The target was ribonuclease P protein subunit RPR2 from Saccharomyces cerevisiae.

Target sequence: MGKKAHGGKMKPEIDENGTLLVPPPRTIANQDHFHRLNYLYQISAYQTRARQKARTDAHTPLARNYIKSMDLISKKTKTSLLPTIKRTICKKCHRLLWTPKKLEITSDGALSVMCGCGTVKRFNIGADPNYRTYSEREGNLLNS

Starting minibinder sequence: QTRAERYLKSLLGLGPGGLIIPYEQVKYYTEDDFIADLVDILFIMAYLANEEEKENIFRIAEEMIKLLSPENRKEHLEILEELKQ

Backbone model:
Amino acid sequence: MGKKAHGGKMKPEIDENGTLLVPPPRTIANQDHFHRLNYLYQISAYQTRARQKARTDAHTPLARNYIKSMDLISKKTKTSLLPTIKRTICKKCHRLLWTPKKLEITSDGALSVMCGCGTVKRFNIGADPNYRTYSEREGNLLNS
Amino acid sequence: QTRAERYLKSLLGLGPGGLIIPYEQVKYYTEDDFIADLVDILFIMAYLANEEEKENIFRIAEEMIKLLSPENRKEHLEILEELKQ
């Protein structure tokens, strides 16, 4: 059972088998679309982690195809992906960015993550106080 | 199975009920949450990395954890220390 405070991102509780203990809110619009997107990400993540733990090539064509499908469905249904999920995906090759080729903090204070395909994602960690994520820009969190 | 490993499984959405939530209703996503999420990604990277790569990832994570609020900083330092073991 999740016990996290409201007013920010709620971090889910997981049982010993990796099962999420806190379901999404029952009232979200287009809930079936979000469940489908969640499934595609989860199965890709599961396969990628299992293969990496077994010291084999983690980025199978199938695992990447799940992420590609998730991205396409998100665009087709106009269903926004959570920014934290987007940060783990290479836009070019659809790898999960859990095994980057290069990782550094740049001299101007950004986290730089290079995918195995050569694509670089850059995250500004010296952020402007007015910075807002996609979810913050598109709606309100729970009222205080 | 450690607390850190269970935490990482949660972040990865592994398991039948795992949920990666593209919620339109997540409305108070702060700078602190943003940095915490990046640190969580670094933890996943470290978990999967070889020993040489782990050291660099941990160094970067420590740097970023210093940017967190006291509550998040404490939580993430605890996870970091477990991962180093």

All structures and effects on binding described here were computed, not measured.

Note on Y23F, F34Y and L48F: predicted binding stayed put. Binder residue 23 kept target P25 but lost I28, while Y34 exchanged contact with target F123 for a hydrogen bond to the N124 backbone. F48 added target T48 and R49 to the leucine's contacts. Gains and losses may have cancelled, and the starting design remained the current lead.

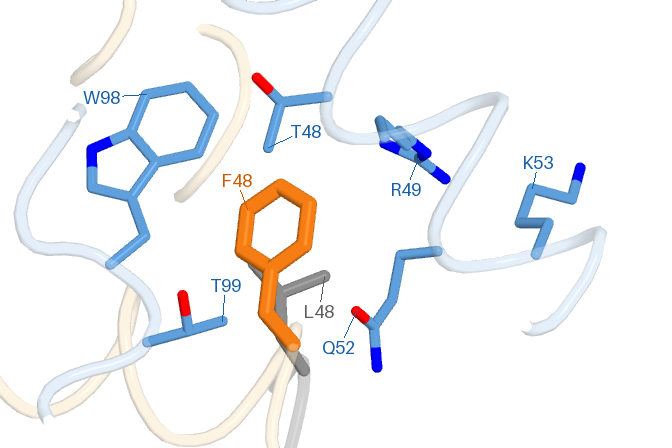
L48F is shown with the old side chain in gray, the new one in orange and target residues, including R49, Q52 and W98, in blue. These views use one predicted model apiece and draw its polar contacts as dashes; the text follows the consensus of the predictions, so the two can differ.

E31S and F34Y, applied to the starting design, yielded a tighter predicted binder. The glutamate had only grazed target I125, whereas the smaller serine rested against T133. Binder Y34 kept target R87, traded F123 for Y131 and T133, and again hydrogen-bonded to the N124 backbone. A hydroxyl allows a bond that phenylalanine cannot make, though neither mutation was tested alone. This mutant became the current lead.

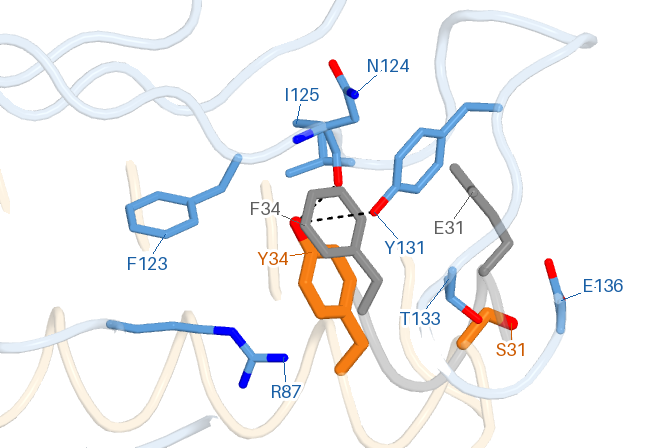
F34Y and E31S are shown with target R87, N124, Y131 and T133.

When I35R and M64I were introduced, the prediction was slightly looser binding. Binder residue 35 swapped nonpolar contact with target I125 for hydrogen bonds to the I125 and G126 backbone, and the shorter I64 no longer reached target L111. The polar bonds perhaps failed to repay the lost hydrophobic contact. Both mutations were dropped.

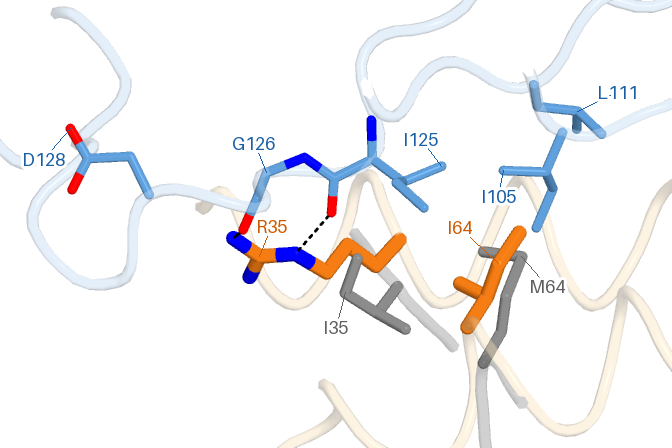
M64I and I35R appear with target L111, I125 and G126.

Once the binder underwent K9E, I41M and N50E, its complex was predicted to form more readily. Binder K9 and N50 had lacked stable partners in the current lead, but the glutamates formed salt bridges with target R49 and R55, respectively. Flexible M41 kept target T88 and also reached R87 and F123. Charge pairing and fuller packing were both plausible contributors, and this mutant became the current lead.

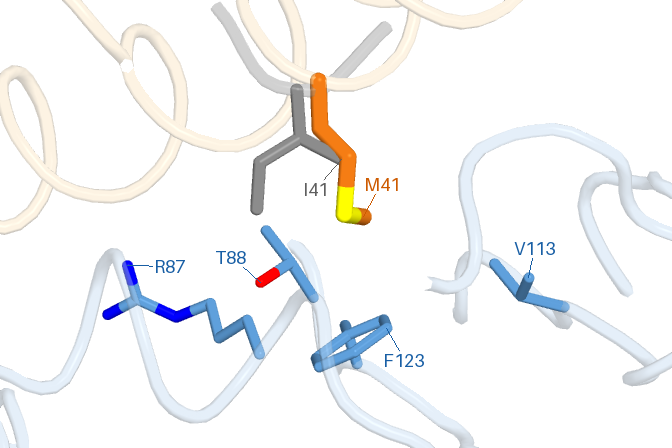
I41M is shown among target R87, T88, V113 and F123.

Note on E24L and M45F: modelled binding held level. Binder L24 found target L20, where the glutamate had no regular partner. In helix 2, F45 added target L97 to the methionine's neighbors, W98, P100, L103 and V113. That hydrophobic patch seemed to accept a ring, but binder M41 lost target T88, and the current lead stood.

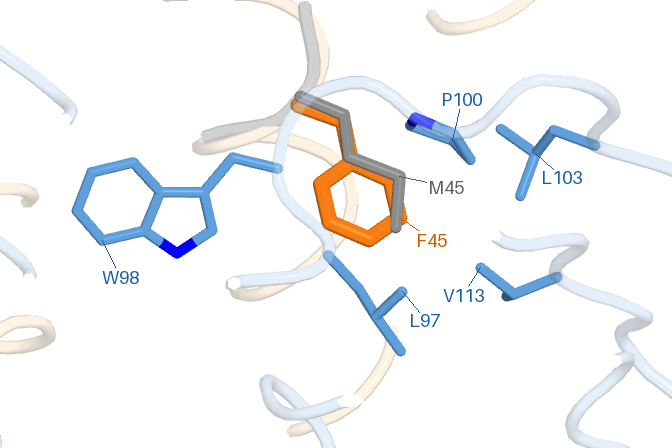
M45F is shown with target L97, W98, P100, L103 and V113.

G18N and P22Y yielded a binder predicted to match the current lead. Binder loop residue 18 made no lasting contact in either form, and Y22 lay against target F34 just as the proline had. The larger side chains thus found no new partners, and neither was kept.

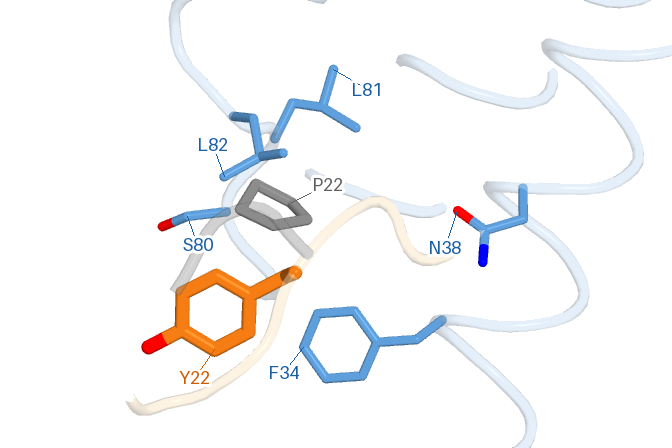
P22Y appears with target F34, N38 and L82.

Introducing L14N and D37Y gave steady predicted binding. Binder residue 14 only brushed the target before and after. Y37 leaned on target T84, giving up the aspartate's hydrogen bond to it and its salt bridge with R87. New contacts from binder I21 and P22 may have compensated as the pose shifted. The current lead was retained.

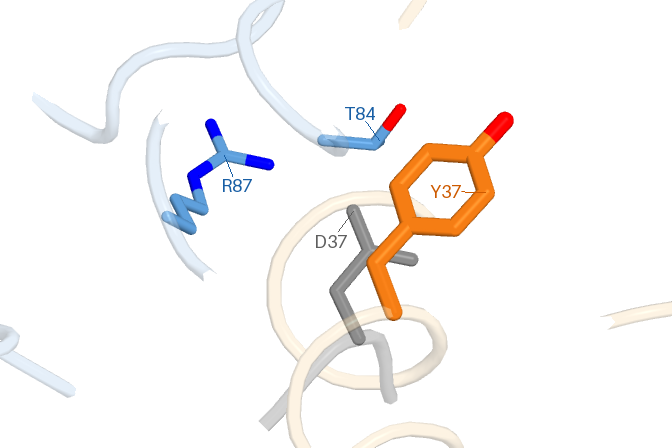
D37Y is shown beside target T84 and R87.

After G17Q and V26W, the complex was expected to form as readily as before. Two previously unengaged binder loop positions found partners: Q17 met target T19, and W26 met target M1 and L82. Meanwhile binder E63 lost target I105. The added loop contact brought no net benefit, and the mutant was set aside.

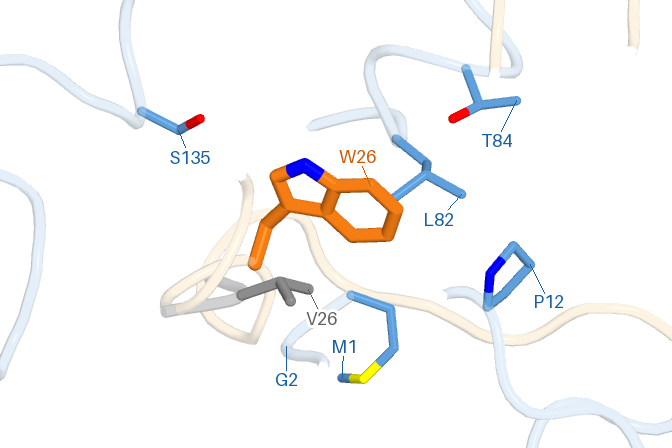
V26W is shown with target M1, P12 and L82.

Note on L14W and P22V: computed binding was essentially unchanged. Binder W14 spread across target Q42, A45, Y46 and R49, a helical surface the leucine had only skimmed. Binder residue 22 moved from target F34 to V22 and L82. Loss of the salt bridge between binder E50 and target R55 may have offset the broader contact, and the current lead stayed.

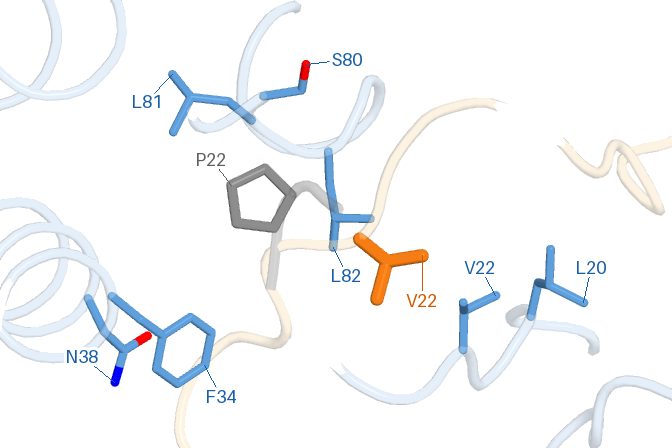
P22V appears with target V22, F34 and L82.

G18Y and P22L, applied to the current lead, yielded an equivalent predicted binder. Previously unengaged, binder residue 18 now touched target T19 and hydrogen-bonded with L20 and Q42. Binder L22 left target F34 for L37, N38, L81 and L141. The contacts did not explain why this made so little difference. Neither mutation was carried forward.

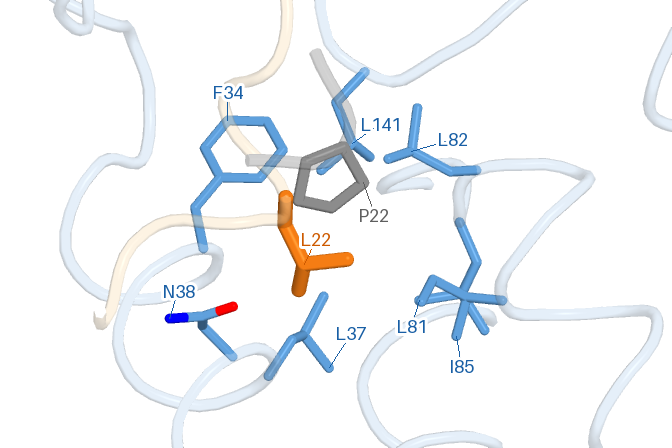
P22L is shown among target F34, L37, N38, L81 and L141.

With G13H and L48Y introduced, the prediction was looser binding. Binder H13 preserved the backbone hydrogen bond to target Q42, while Y48 kept target R49, Q52 and W98 but lost K53. The shifted pose also broke the salt bridge from binder E9 to target R49 and the hydrogen bond from binder D37 to target T84. Extra bulk at either position may have disturbed the fit, and the mutant was discarded.

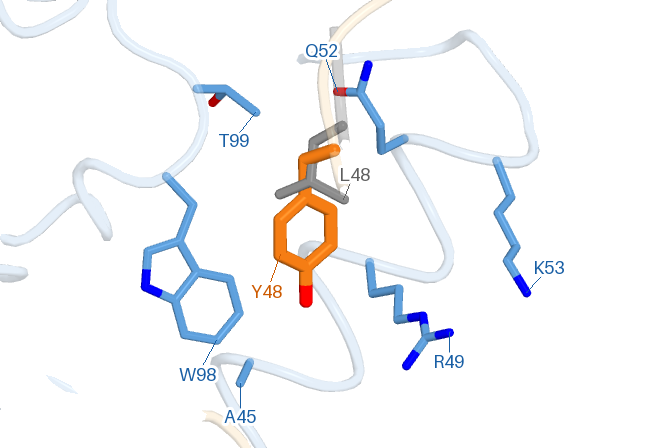
L48Y is shown with target R49, Q52, K53 and W98.

When the binder underwent L38F and N56M, its complex was predicted to form far less readily. Binder F38 retained target L111 and F123 and added R87, while M56 made fuller contact with target L103. However, binder I35 lost target I125, and binder M41 lost target F123. A rigid ring midway along helix 2 may have displaced its neighbors, although N56M could not be excluded as a cause. The current lead stood.

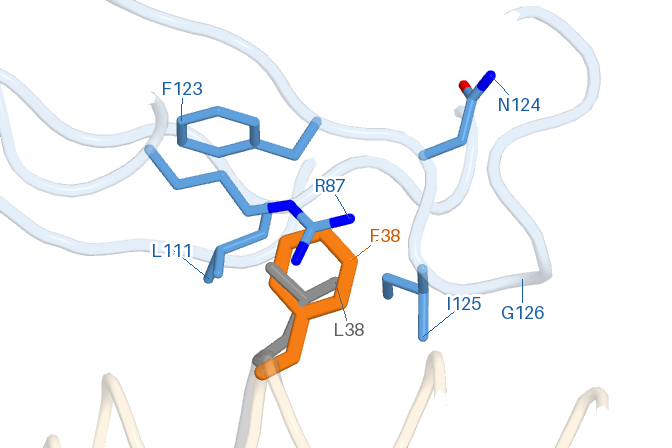
L38F appears with target R87, L111, F123 and I125.

Note on I20V, I44F and I60K: predicted binding stayed where it was. The shorter binder V20 lost target I85 but kept its backbone hydrogen bond to N38. F44 still met target W98, and K60 still lay along target L103, E104 and I105, presumably using the nonpolar stretch of its side chain. The mutations seemed tolerated but were not adopted.

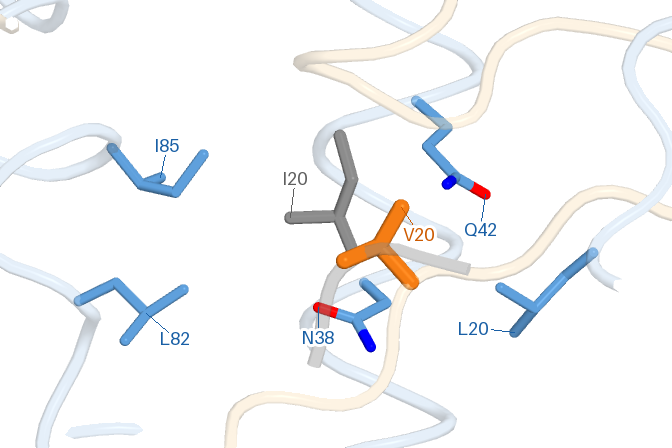
I20V is shown with target N38, L82 and I85.

S10N and L12M, applied to binder helix 1, yielded a slightly tighter predicted binder. Binder residue 10 lost its hydrogen bond to the target N17 backbone, and M12 contacted target W98 as the leucine had. The benefit may have been indirect, since binder L14 now settled against target A45, Y46 and R49. This mutant became the current lead.

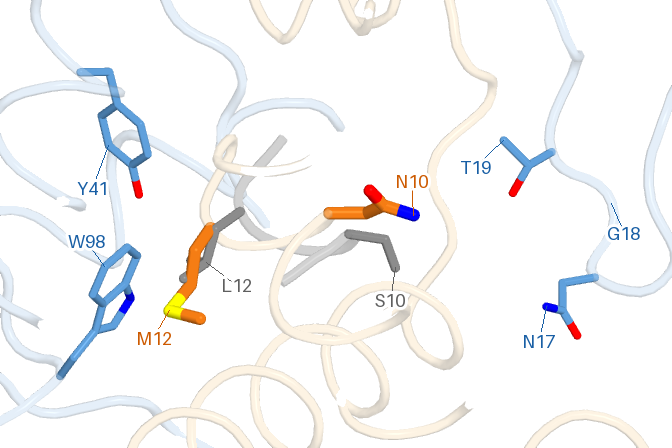
L12M and S10N are shown with target N17, Y41 and W98.

Introducing G13T and D32E left modelled binding steady. Binder T13 kept the hydrogen bond to target Q42, which used the binder's backbone and so needed no particular side chain. Binder residue 32 had no persistent contact with either acidic side chain. Neither mutation was retained.

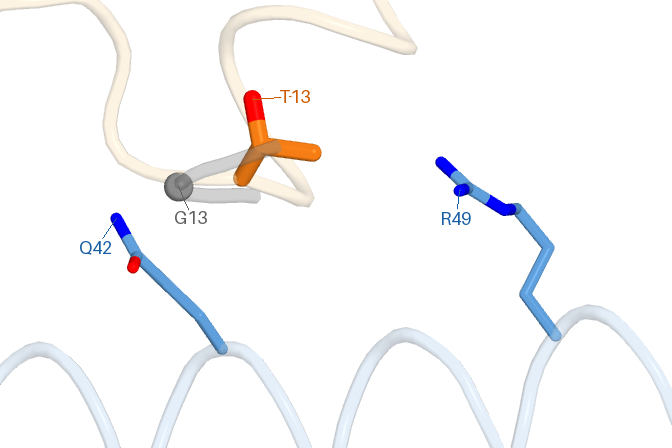
G13T appears beside target Q42 and R49.

Following M12L, Q25N and V26K, the complex was predicted to form about as readily. The restored binder L12 still touched target W98. N25 hydrogen-bonded to the target L20 backbone and picked up target V22, which binder residue 26 released. Binder E9 lost its salt bridge with target R49. The level result cautioned against crediting M12 alone for the earlier gain, and the current lead stayed.

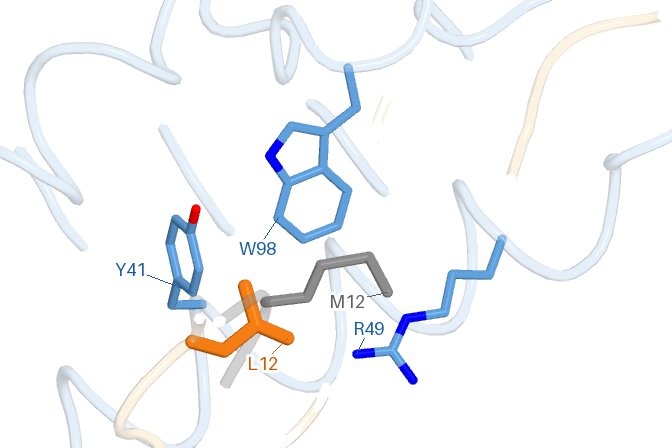
M12L is shown with target Y41, R49 and W98.

Note on I20E and P22Y: computed binding hardly moved. Binder I20 had rested on target N38 and I85, whereas the charged glutamate only grazed N38 and L82. Binder residue 22 moved from target F34 to L82. The loop appeared to adapt, with binder L19 taking up target N38, and the mutant was not kept.

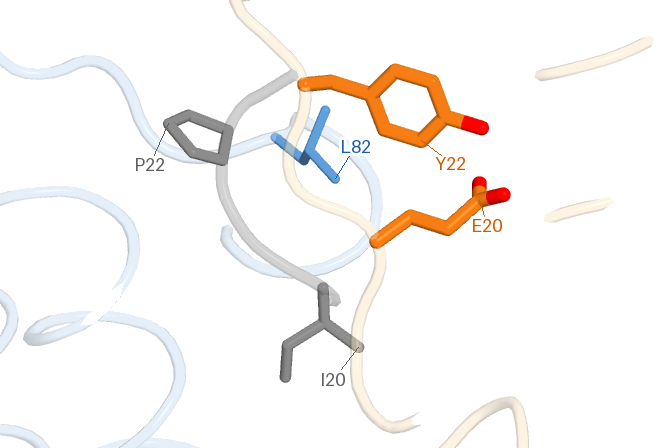
I20E and P22Y are shown with target L82, the old binder overlaid on the new pose.

Y23M, V26W and L67M yielded a binder predicted to equal the current lead. Binder M23 left target P25 for S80, L81, P83 and Y134, while W26 left target V22 for P12, L82 and P83. In helix 3, M67 preserved the hydrophobic contact with target I125. The loop had again changed partners without a net gain, and the current lead stood.

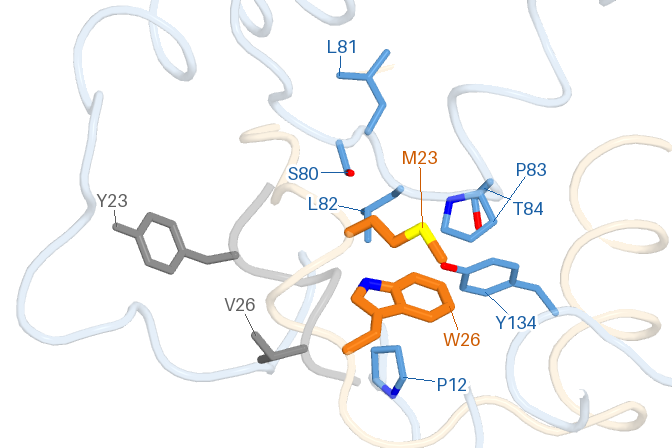
Y23M and V26W are shown with target P12, S80, L82 and P83, the old binder overlaid on the new pose.

The best design overall carried K9E, S10N, L12M, E31S, F34Y, I41M and N50E. Its interface was confidently modelled, and its predicted binding ranked far above that of the start.

Final sequence: QTRAERYLENLMGLGPGGLIIPYEQVKYYTSDDYIADLVDMLFIMAYLAEEEEKENIFRIAEEMIKLLSPENRKEHLEILEELKQ

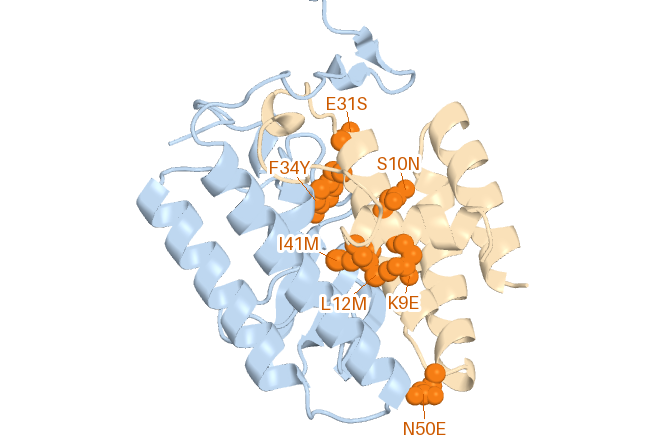
The whole final complex is shown with the target in pale blue, the binder in pale orange and side chains that differ from the start as orange spheres.

The predictions favored a hydrophobic face built around binder helix 2. Binder I35, L38, M41, L42 and M45 covered a target surface including T88, L103, L111, V113, F123 and I125, supported by I57, I60, M64 and L67 from helix 3. Nonpolar side chains at binder positions 12, 44, 45 and 48 surrounded target W98. Around this core, the favored design had glutamates at 9 and 50 facing target R49 and R55, a small serine at 31, and a tyrosine at 34 bonded to the target N124 backbone. These gains came in groups, so individual credit remained uncertain.

The predictions disfavored mutants pairing F38 with M56 most strongly, H13 with Y48 plainly, and R35 with I64 slightly. This suggested avoiding extra bulk at binder position 38 and preserving nonpolar reach at 35 and 64, although phenylalanine was tolerated in combinations at 44, 45 and 48. Larger side chains in the binder loop between positions 14 and 26 often found new partners but brought no predicted improvement in binding.